# A nanobody against NIF3

The target is NGG1p interacting factor NIF3 from the Microgenomates group, possibly a single domain of it.

Target sequence: MKYKLCIFAPDNPKMIERLIDVASQAGAGVMGKYSHCAFITKGVGTWKSEKGAHPFIGKVGETSTETEVKIEMICFTDSITDVVRAIREVHPYEEPAIDFWKLEE

Starting nanobody (both chains are numbered sequentially, with no antibody scheme): EVQLVESGGGQVETGGSLRLSCQASGSSFSEYAVAWFRQRPGKEREFVATITGDGSFMTYGSSVKGRFTISRDNAKSTVYLQMNSLKPEDTAVYYCYAYGFYDYSWGQGTQVTVSS

Co-folded model of the target and the binder:
């Protein structure tokens, strides 16, 4: 009935706050007396852009690394489409990683 | 812990309005967010709206946004769903669901039928 939602984003405090806000306005992170509930993990993202990619950061053929955050929130399963759409409208990446999976009861 | 009873369902014509109530008994109603869900015939249960325990934050499913309003009166331990501009596709059993970090409770449901 609920998804765990996972948003990868740059480690930028204003962007993190904005992403949590749009997600919560669309239904994520509401529990008890609280809205905007999220858990934030700092980490390092790595990737290599292959021929034909349009890298935002780095060069084709080189490994790139960036400090990123993983933002975890919970939402009802039927809110996920609205939540993902809200996130994509403000997310700075062209193709942001937004993952979700069902939670067991 | 908390027990929920829905009421206010019934039959109404297309374009009409109904107000559902979800009355709680037990302890500490204001500690729970409350959501409404509905199950249309032959469909899976779907989210309608939710409201935080203090009533300050509300969100709606896209199919009802602009037509339905969730509210609560903690002094009466009651959450309401005002349903306006009703359509035949709003015909469903409506359930309230109280939830916090540690526990949750479902109501038994109330039938809403919207006729053409």
């Amino acid at each position: 009935m609920k998804y765990k939602l996972c948003i990868f984003a740059p480690d930028n405090p204003k962007m993190i706050e904005r992403l949590i806000d749009v997600a919560s306005q669309a239904g994520a992170g509401v529990m008890g007396k609280y809205s905007h509930c999220a858990f934030i993990t700092k980490g390092v993202g790595t990737w290599k852009s292959e021929k034909g990619a349009h890298p935002f950061i780095g060069k084709v053929g080189e490994t790139s690394t960036e400090t990123e955050v993983k933002i975890e929130m919970i939402c009802f399963t039927d809110s996920i489409t609205d939540v993902v759409r809200a996130i994509r409208e403000v997310h700075p990446y062209e193709e942001p990683a937004i993952d979700f999976w069902k939670l067991e009861e | 812990e908390v027990q929920l009873v829905e009421s206010g369902g019934g039959q109404v014509e297309t374009g009409g309005s109904l107000r559902l109530s979800c009355q709680a008994s037990g302890s500490s109603f204001s500690e729970y967010a409350v959501a409404w869900f509905r199950q249309r015939p032959g469909k899976e249960r779907e989210f309608v709206a939710t409201i935080t325990g203090d009533g300050s934050f509300m969100t709606y499913g896209s199919s009802v946004k602009g037509r339905f309003t969730i509210s609560r009166d903690n002094a009466k331990s009651t959450v309401y769903l005002q349903m306006n501009s009703l359509k035949p596709e709003d015909t469903a059993v409506y359930y309230c669901y109280a939830y916090g970090f540690y526990d949750y409770s479902w109501g038994q449901g109330t039938q809403v039928t919207v006729s053409s």

All structures here were computer models, and their effects on binding were predicted from them rather than measured.

## The CDRs around the target's Gly32 loop

In the first trial, A33T+Y99F+G100I+F101V left the binder's predicted hold far looser than that of the reference, the best design so far and at this point the starting nanobody. Binder Ala33 in CDR1 and Tyr99 in CDR3 had both formed backbone hydrogen bonds with target Gly32, and neighbouring Phe101 had rested on target Met31 and Tyr34. The variant could not be placed reliably. Three β-branched side chains may have crowded this close backbone pairing, but no single mutation could be blamed.

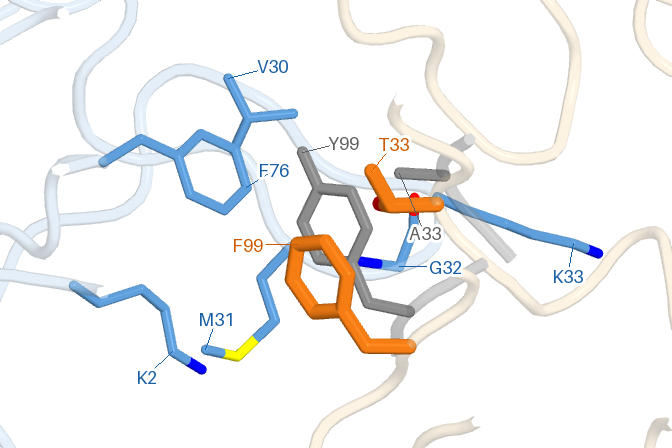
Y99F and A33T near target Val30, Met31, Gly32 and Phe76, with old side chains gray, new ones orange and target residues blue. The close-ups each come from a single predicted structure, whose polar contacts are dashed; only those that persist from model to model count as bonds in the text.

The predicted outcome of E31Y+A33D+T52V+G100N was a severely destabilized complex, again without a trustworthy pose. Binder Glu31 had formed a salt bridge with target Lys33, against which Thr52 of CDR2 also lay. Tyrosine could not supply that charge pairing, and aspartate at binder position 33 would have brought a charge close to the target's backbone. Either might have been costly.

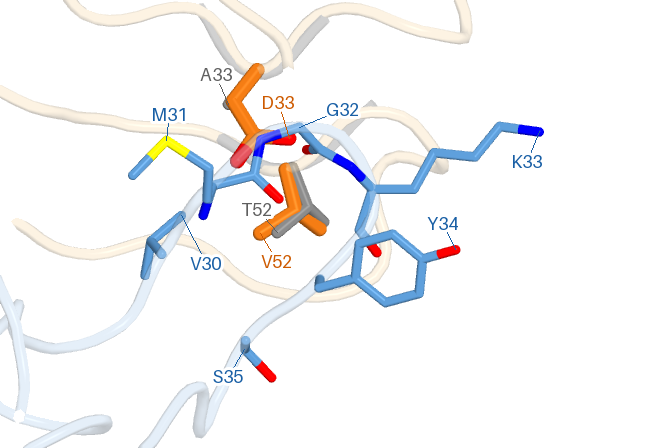
T52V and A33D near target Gly32 and Lys33, with the variant laid onto the earlier design's pose.

Grafting G100N alone onto the reference improved its predicted grip. Like the glycine before it, this CDR3 asparagine only grazed target Met31 and Gly32, but adjacent binder Tyr99 gained a hydrogen bond to the backbone of target Val30. Replacing a flexible glycine may have steadied the loop. A helpful mutation had thus been hidden in the preceding combination, and this variant became the reference.

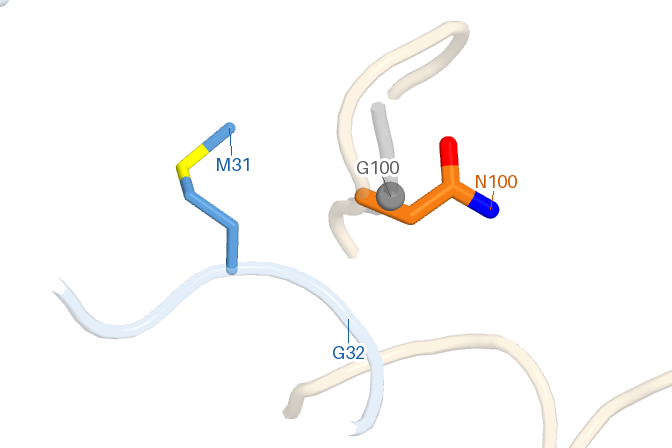
G100N beside target Met31 and Gly32.

Swapped into the reference, S28G+T52I boosted predicted binding. Binder position 28 in CDR1 had no lasting target contact either way, while Ile52 lay against target Lys33 as threonine had. Isoleucine could plausibly cover more of the lysine's hydrocarbon stem, though the two mutations were not separated. In the framework, binder Phe47 gained a backbone hydrogen bond to target Asp78, and Phe37 lost touch with that residue. Both mutations were carried forward.

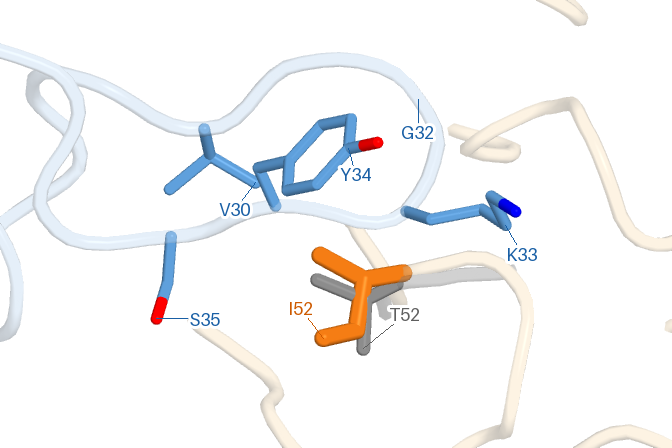
T52I near target Gly32, Lys33 and Tyr34.

G53Q+Y97D left the modelled hold much weaker, with no dependable binding pose. Binder Gly53 in CDR2 had made another backbone hydrogen bond with target Gly32, and a side chain there might have obstructed the approach. In CDR3, Tyr97 had leaned on target Phe76, a nonpolar strand residue poorly suited to an aspartate partner.

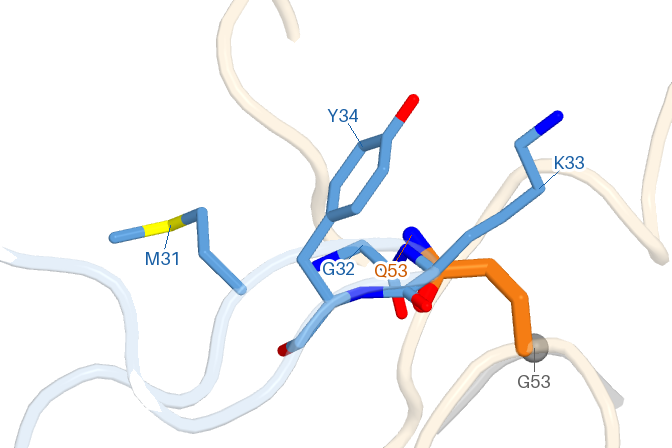
G53Q near target Met31, Gly32 and Lys33, with the variant superimposed on the earlier design's pose.

## CDR3 and the surface around target Met31 and Phe76

The computed outcome of F101Y+Y104N was an essentially unchanged complex. Binder Phe101 had touched target Met31, Tyr34 and Cys37, whereas tyrosine kept only Met31. Asn104 gave up the old tyrosine's faint contact with target Glu105. Framework contacts shifted around target Asp78, and binder Ser62 gained a backbone hydrogen bond to target Asp82. The lost CDR3 contacts were apparently minor or compensated, and the reference stayed.

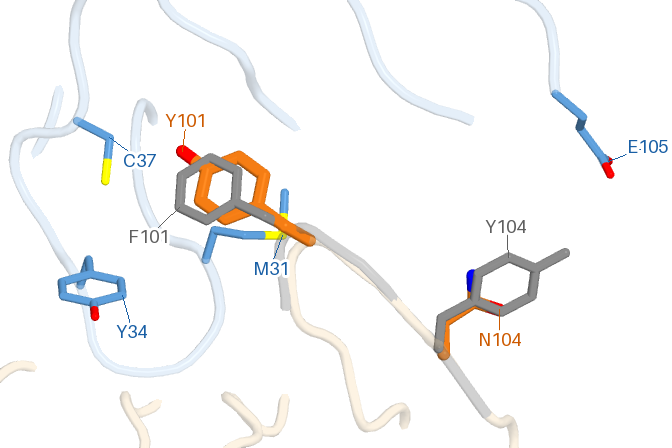
F101Y and Y104N with target Met31, Tyr34, Cys37 and Glu105.

Introducing Y97H+Y99S sharply loosened the predicted grip. Binder His97 still met target Phe76, and Ser99 kept both that contact and the backbone bond to target Gly32. However, position 99 lost its contact with target Met31 and its hydrogen bond to Val30, while binder Ala35 and Phe47 parted from Phe76. A few new contacts elsewhere did not compensate, suggesting that the smaller side chains left this nonpolar surface underfilled.

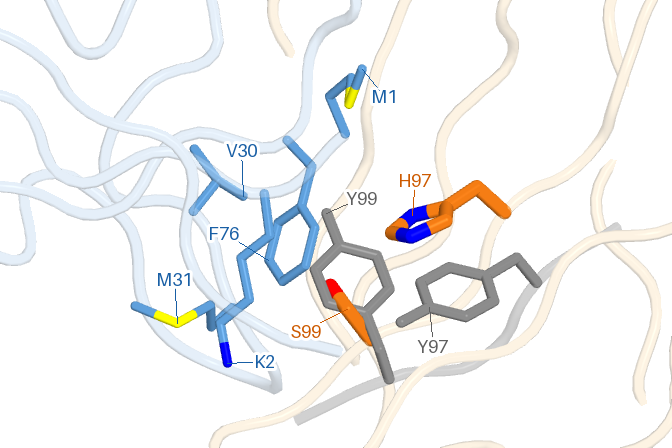
Y99S and Y97H near target Val30, Met31 and Phe76.

In the reference background, T50Y+G53E greatly impaired predicted binding and produced no credible pose. Binder Thr50 had sat against target Val30, and Gly53 against the backbone of Gly32. Both CDR2 replacements were much larger, so crowding was a reasonable explanation, although their shares could not be told apart.

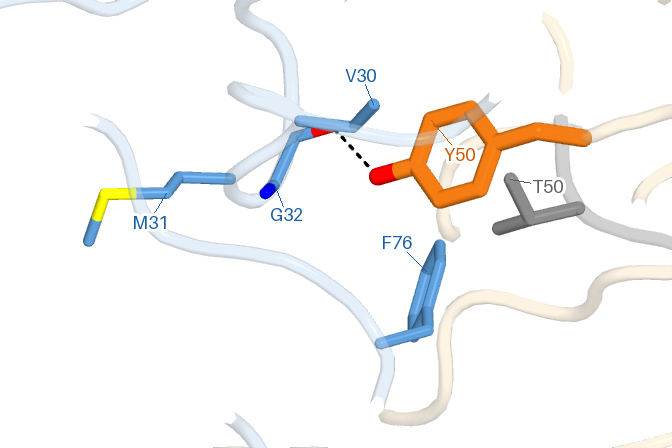
T50Y near target Val30, Met31, Gly32 and Phe76.

## CDR2, the target's Ser24 helix and the neighbouring loop

T59S+F101Y+Y102N+Y104D tightened the predicted hold. In CDR2, Thr59 had rested on target Gly27, whereas Ser59 hydrogen-bonded to the backbone of Ser24 and lay against Gln25, both in a helix. Binder Tyr101 kept only target Met31, and Asn102 and Asp104 made no persistent contact.

The framework also resettled. Binder Arg45 gained a salt bridge with target Asp78, Phe37 touched Asp78 again and Phe47 reached target Gly27, while the Ala35 contact with target Phe76 and the Phe47 hydrogen bond disappeared. The new polar links may explain the gain, but no one mutation could be credited. All four entered the reference.

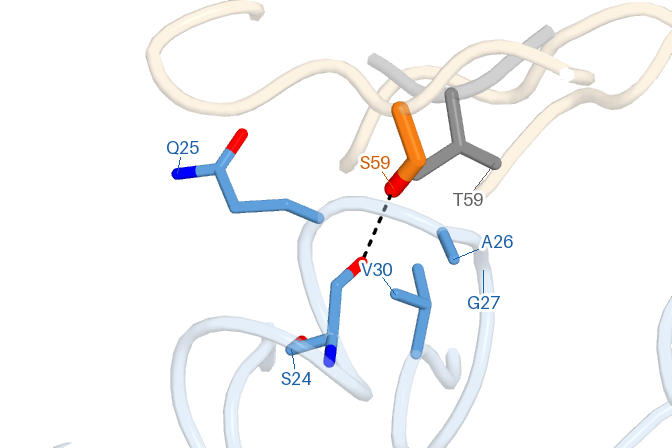
T59S beside target Ser24, Gln25 and Gly27.

For S30D+Y32F+S59R+Y99R, the predicted outcome was a strongly destabilized complex whose pose was uncertain. Binder Ser30 and Tyr32 in CDR1 had only brushed the target. The arginines replaced more involved residues: Ser59 at the target helix, and Tyr99 on target Val30, Met31 and Phe76. Long, charged side chains seemed a poor match for both places.

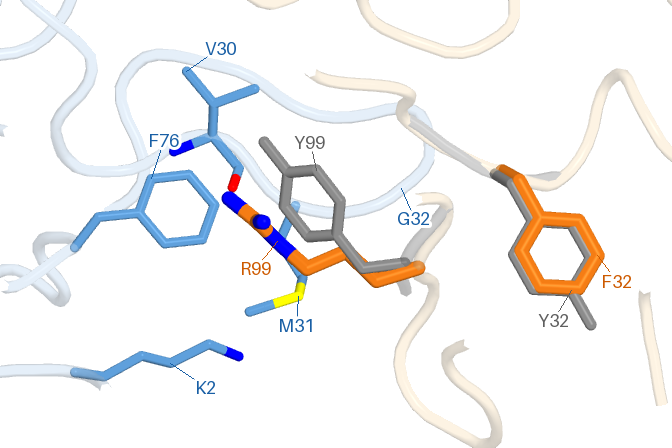
Y99R and Y32F near target Val30, Met31, Gly32 and Phe76, with the variant laid onto the earlier design's pose.

Grafting S59R by itself onto the reference also loosened the modelled grip greatly. The arginine touched target Gln25 and Ala26 and hydrogen-bonded to the Ala26 backbone in place of Ser24. Binder Ala35 regained target Phe76, but Thr50 lost target Val30, and Phe47 lost target Gly27 and Ser79. The large side chain appeared to make its own contacts at its neighbours' expense.

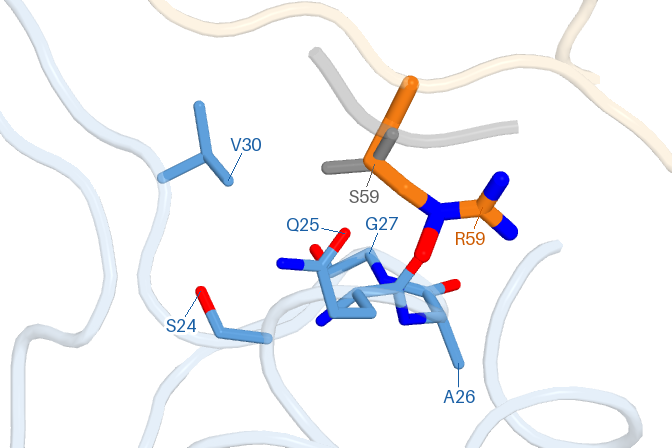
S59R beside target Ser24, Gln25, Ala26 and Gly27.

Swapped into the reference, Y101E did not appreciably alter predicted binding. The glutamate lay against target Met31 as the tyrosine had. Since even a charge was tolerated, this CDR3 position probably sat at an exposed edge where a ring was unnecessary. The reference kept Tyr101.

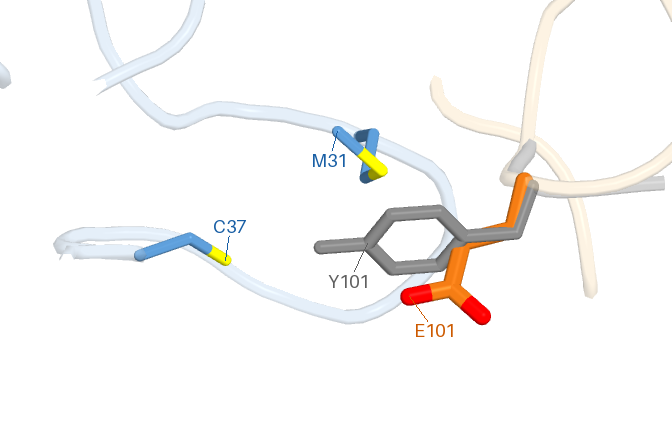
Y101E near target Met31 and Cys37.

Y32F+I52T+M58A+Y101N left the predicted hold about as it was. Binder positions 32 and 58 still only skimmed target Gly32 and Gln25, respectively, and Asn101 kept target Met31. Thr52 retained target Lys33 and added Ser35. Restoring threonine had no evident net cost in this company, which cautioned against crediting isoleucine alone for the earlier gain. None of these mutations was kept.

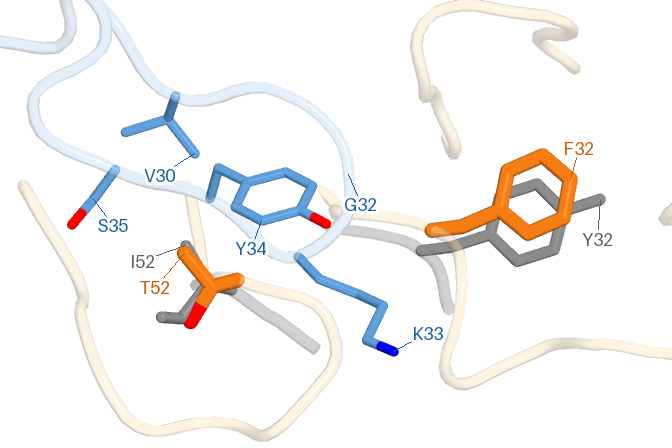
I52T and Y32F near target Gly32, Lys33 and Ser35.

The expected outcome of I52N+S59D was a far less stable complex, and no reliable pose emerged. Binder Ile52 had covered target Lys33, and Ser59 had bonded to the backbone of target Ser24. Aspartate might have been repelled by backbone carbonyls near the helix end, and asparagine lacked the β-branch shared by threonine and isoleucine. Neither idea was tested separately.

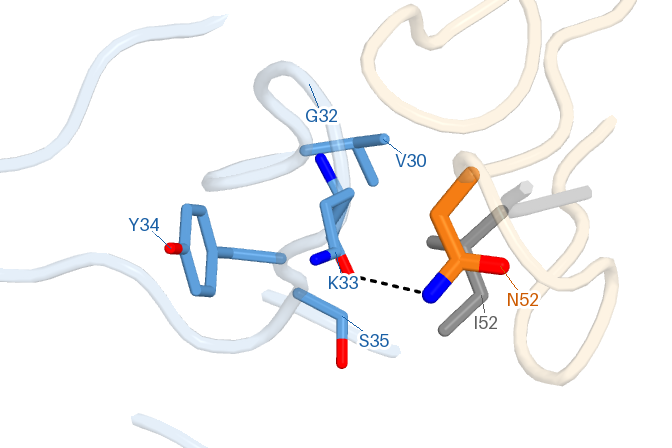
I52N near target Gly32, Lys33 and Ser35.

## Side-chain packing along target Val30 to His36

Adding T50I+I52V to the reference weakened its predicted grip by a wide margin. Binder Ile50 still touched target Val30 and Val52 still touched Lys33; the only contact lost was between binder Phe47 and target Phe76. The contacts did not readily explain so large a drop. Position 50 might have needed threonine's smaller size or its hydroxyl, but the change at position 52 could not be cleared.

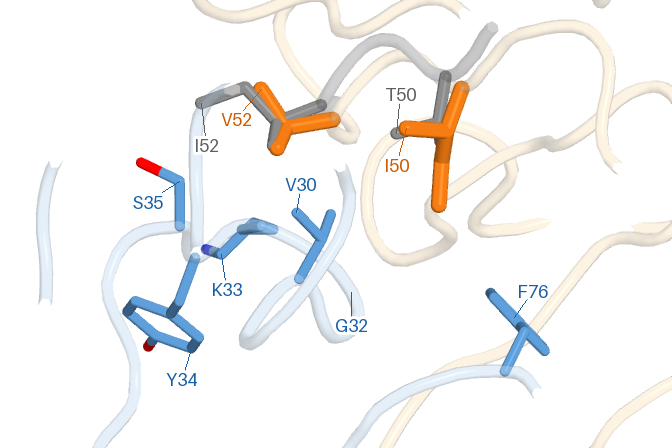
I52V and T50I near target Val30, Lys33 and Phe76.

Placed in the reference, E31L+Y32N+T50F+F57S severely impaired predicted binding, leaving no convincing pose. Binder Phe57 in CDR2 had spanned target Ser24, Gln25, Val30, Ser35 and His36, a surface too broad for serine. The variant also removed the charge that paired with target Lys33 and put a ring at binder position 50, so several causes were plausible.

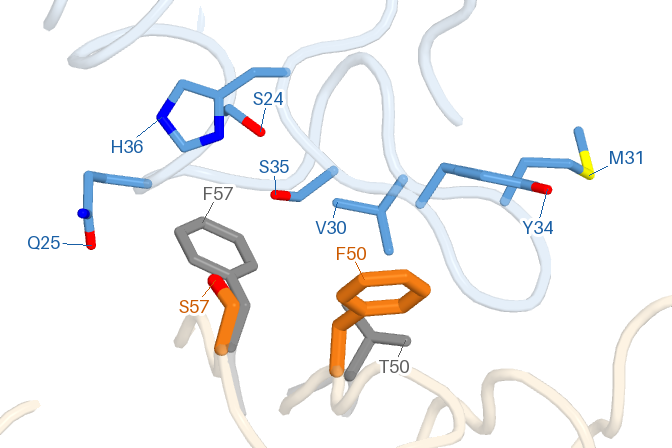
F57S and T50F near target Ser24, Gln25, Val30, Ser35 and His36, with the variant overlaid on the earlier design's pose.

Y99S+Y101F made the computed hold far looser. Binder Ser99 preserved the backbone bond to target Gly32 but lost Val30, Met31 and Phe76. Binder Glu31 also lost its packing on target Lys33, and Ser59 its hydrogen bond to target Ser24. Phe101 regained target Tyr34, and because earlier references had carried this phenylalanine, the missing ring at position 99 was the likelier cause.

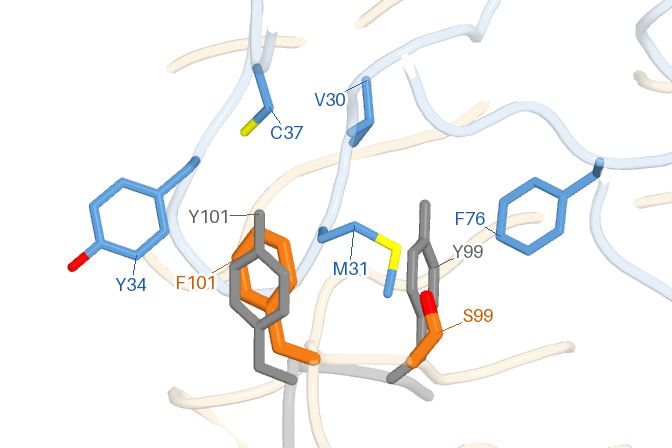
Y99S and Y101F near target Val30, Met31, Tyr34 and Phe76.

The predicted outcome of S30E+G53D+F57P+Y97W was a heavily destabilized complex that could not be positioned with confidence. Binder Ser30 had been peripheral, but Gly53 had bonded to target Gly32, Phe57 had bridged the target's helix and loop, and Tyr97 had met target Phe76. Proline could have distorted CDR2, while aspartate and tryptophan both demanded more room than the residues they replaced.

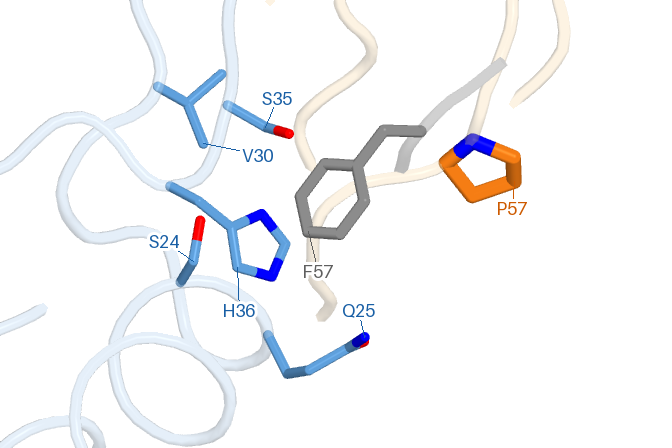
F57P near target Ser24, Gln25, Val30, Ser35 and His36, with the variant laid onto the earlier design's pose.

Grafting F57L onto the reference greatly loosened its predicted grip. Leucine reached only target Ser35, giving up Ser24, Gln25, Val30 and His36. Binder Tyr99 also lost its packing and hydrogen bond with target Val30, and Phe47 lost target Gly27. This single mutation suggested that hydrophobicity was not enough, and that the broad, flat ring helped seat the surrounding interface.

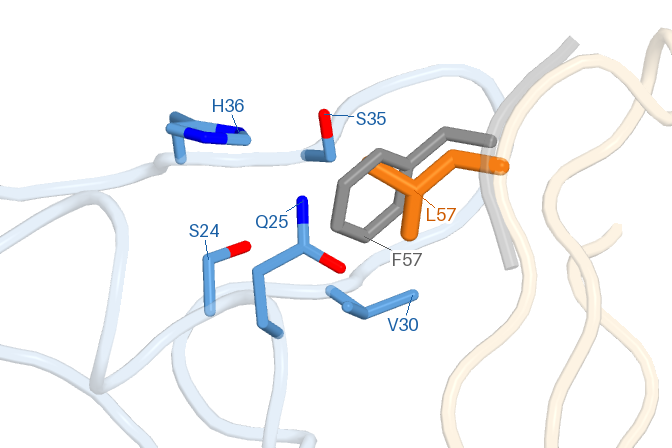
F57L near target Ser24, Gln25, Val30, Ser35 and His36.

## The resulting interface

The best design overall carried S28G+T52I+T59S+G100N+F101Y+Y102N+Y104D. It was predicted to bind far better than the starting nanobody, and its interface was modelled with confidence.

Final sequence: EVQLVESGGGQVETGGSLRLSCQASGSGFSEYAVAWFRQRPGKEREFVATIIGDGSFMSYGSSVKGRFTISRDNAKSTVYLQMNSLKPEDTAVYYCYAYNYNDDSWGQGTQVTVSS

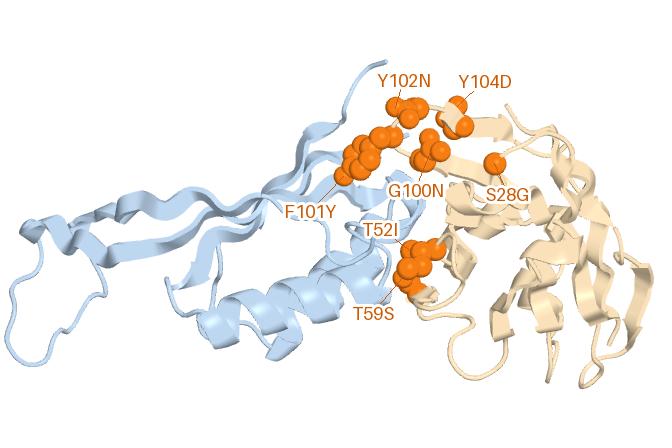
The whole final complex, with the target pale blue, the binder pale orange and side chains that differ from the start as orange spheres.

The predictions favored a binder that met target Gly32 closely through the backbones of Ala33, Gly53 and Tyr99, with small residues at the first two positions. They favored aromatic side chains on the surrounding surface: binder Phe57 between the target's helix and loop, Tyr99 over target Val30, Met31 and Phe76, and Phe37, Phe47 and Tyr97 around Phe76. Support for Phe57 came from a single mutation, whereas that for positions 33, 53, 97 and 99 came from combinations, and the framework rings were never varied.

Elsewhere, the favored binder had threonine at 50, isoleucine or threonine at 52, a small hydroxyl-bearing residue at 59 and asparagine rather than glycine at 100. Its Glu31 and Arg45 paired with target Lys33 and Asp78, and its Ser62 hydrogen-bonded to target Asp82. Position 101 accepted aromatic, polar and acidic residues. The predictions argued against shrinking the rings at 57 and 99, placing arginine at 59 and, less certainly, adding bulk or charge at 33, 50 and 53.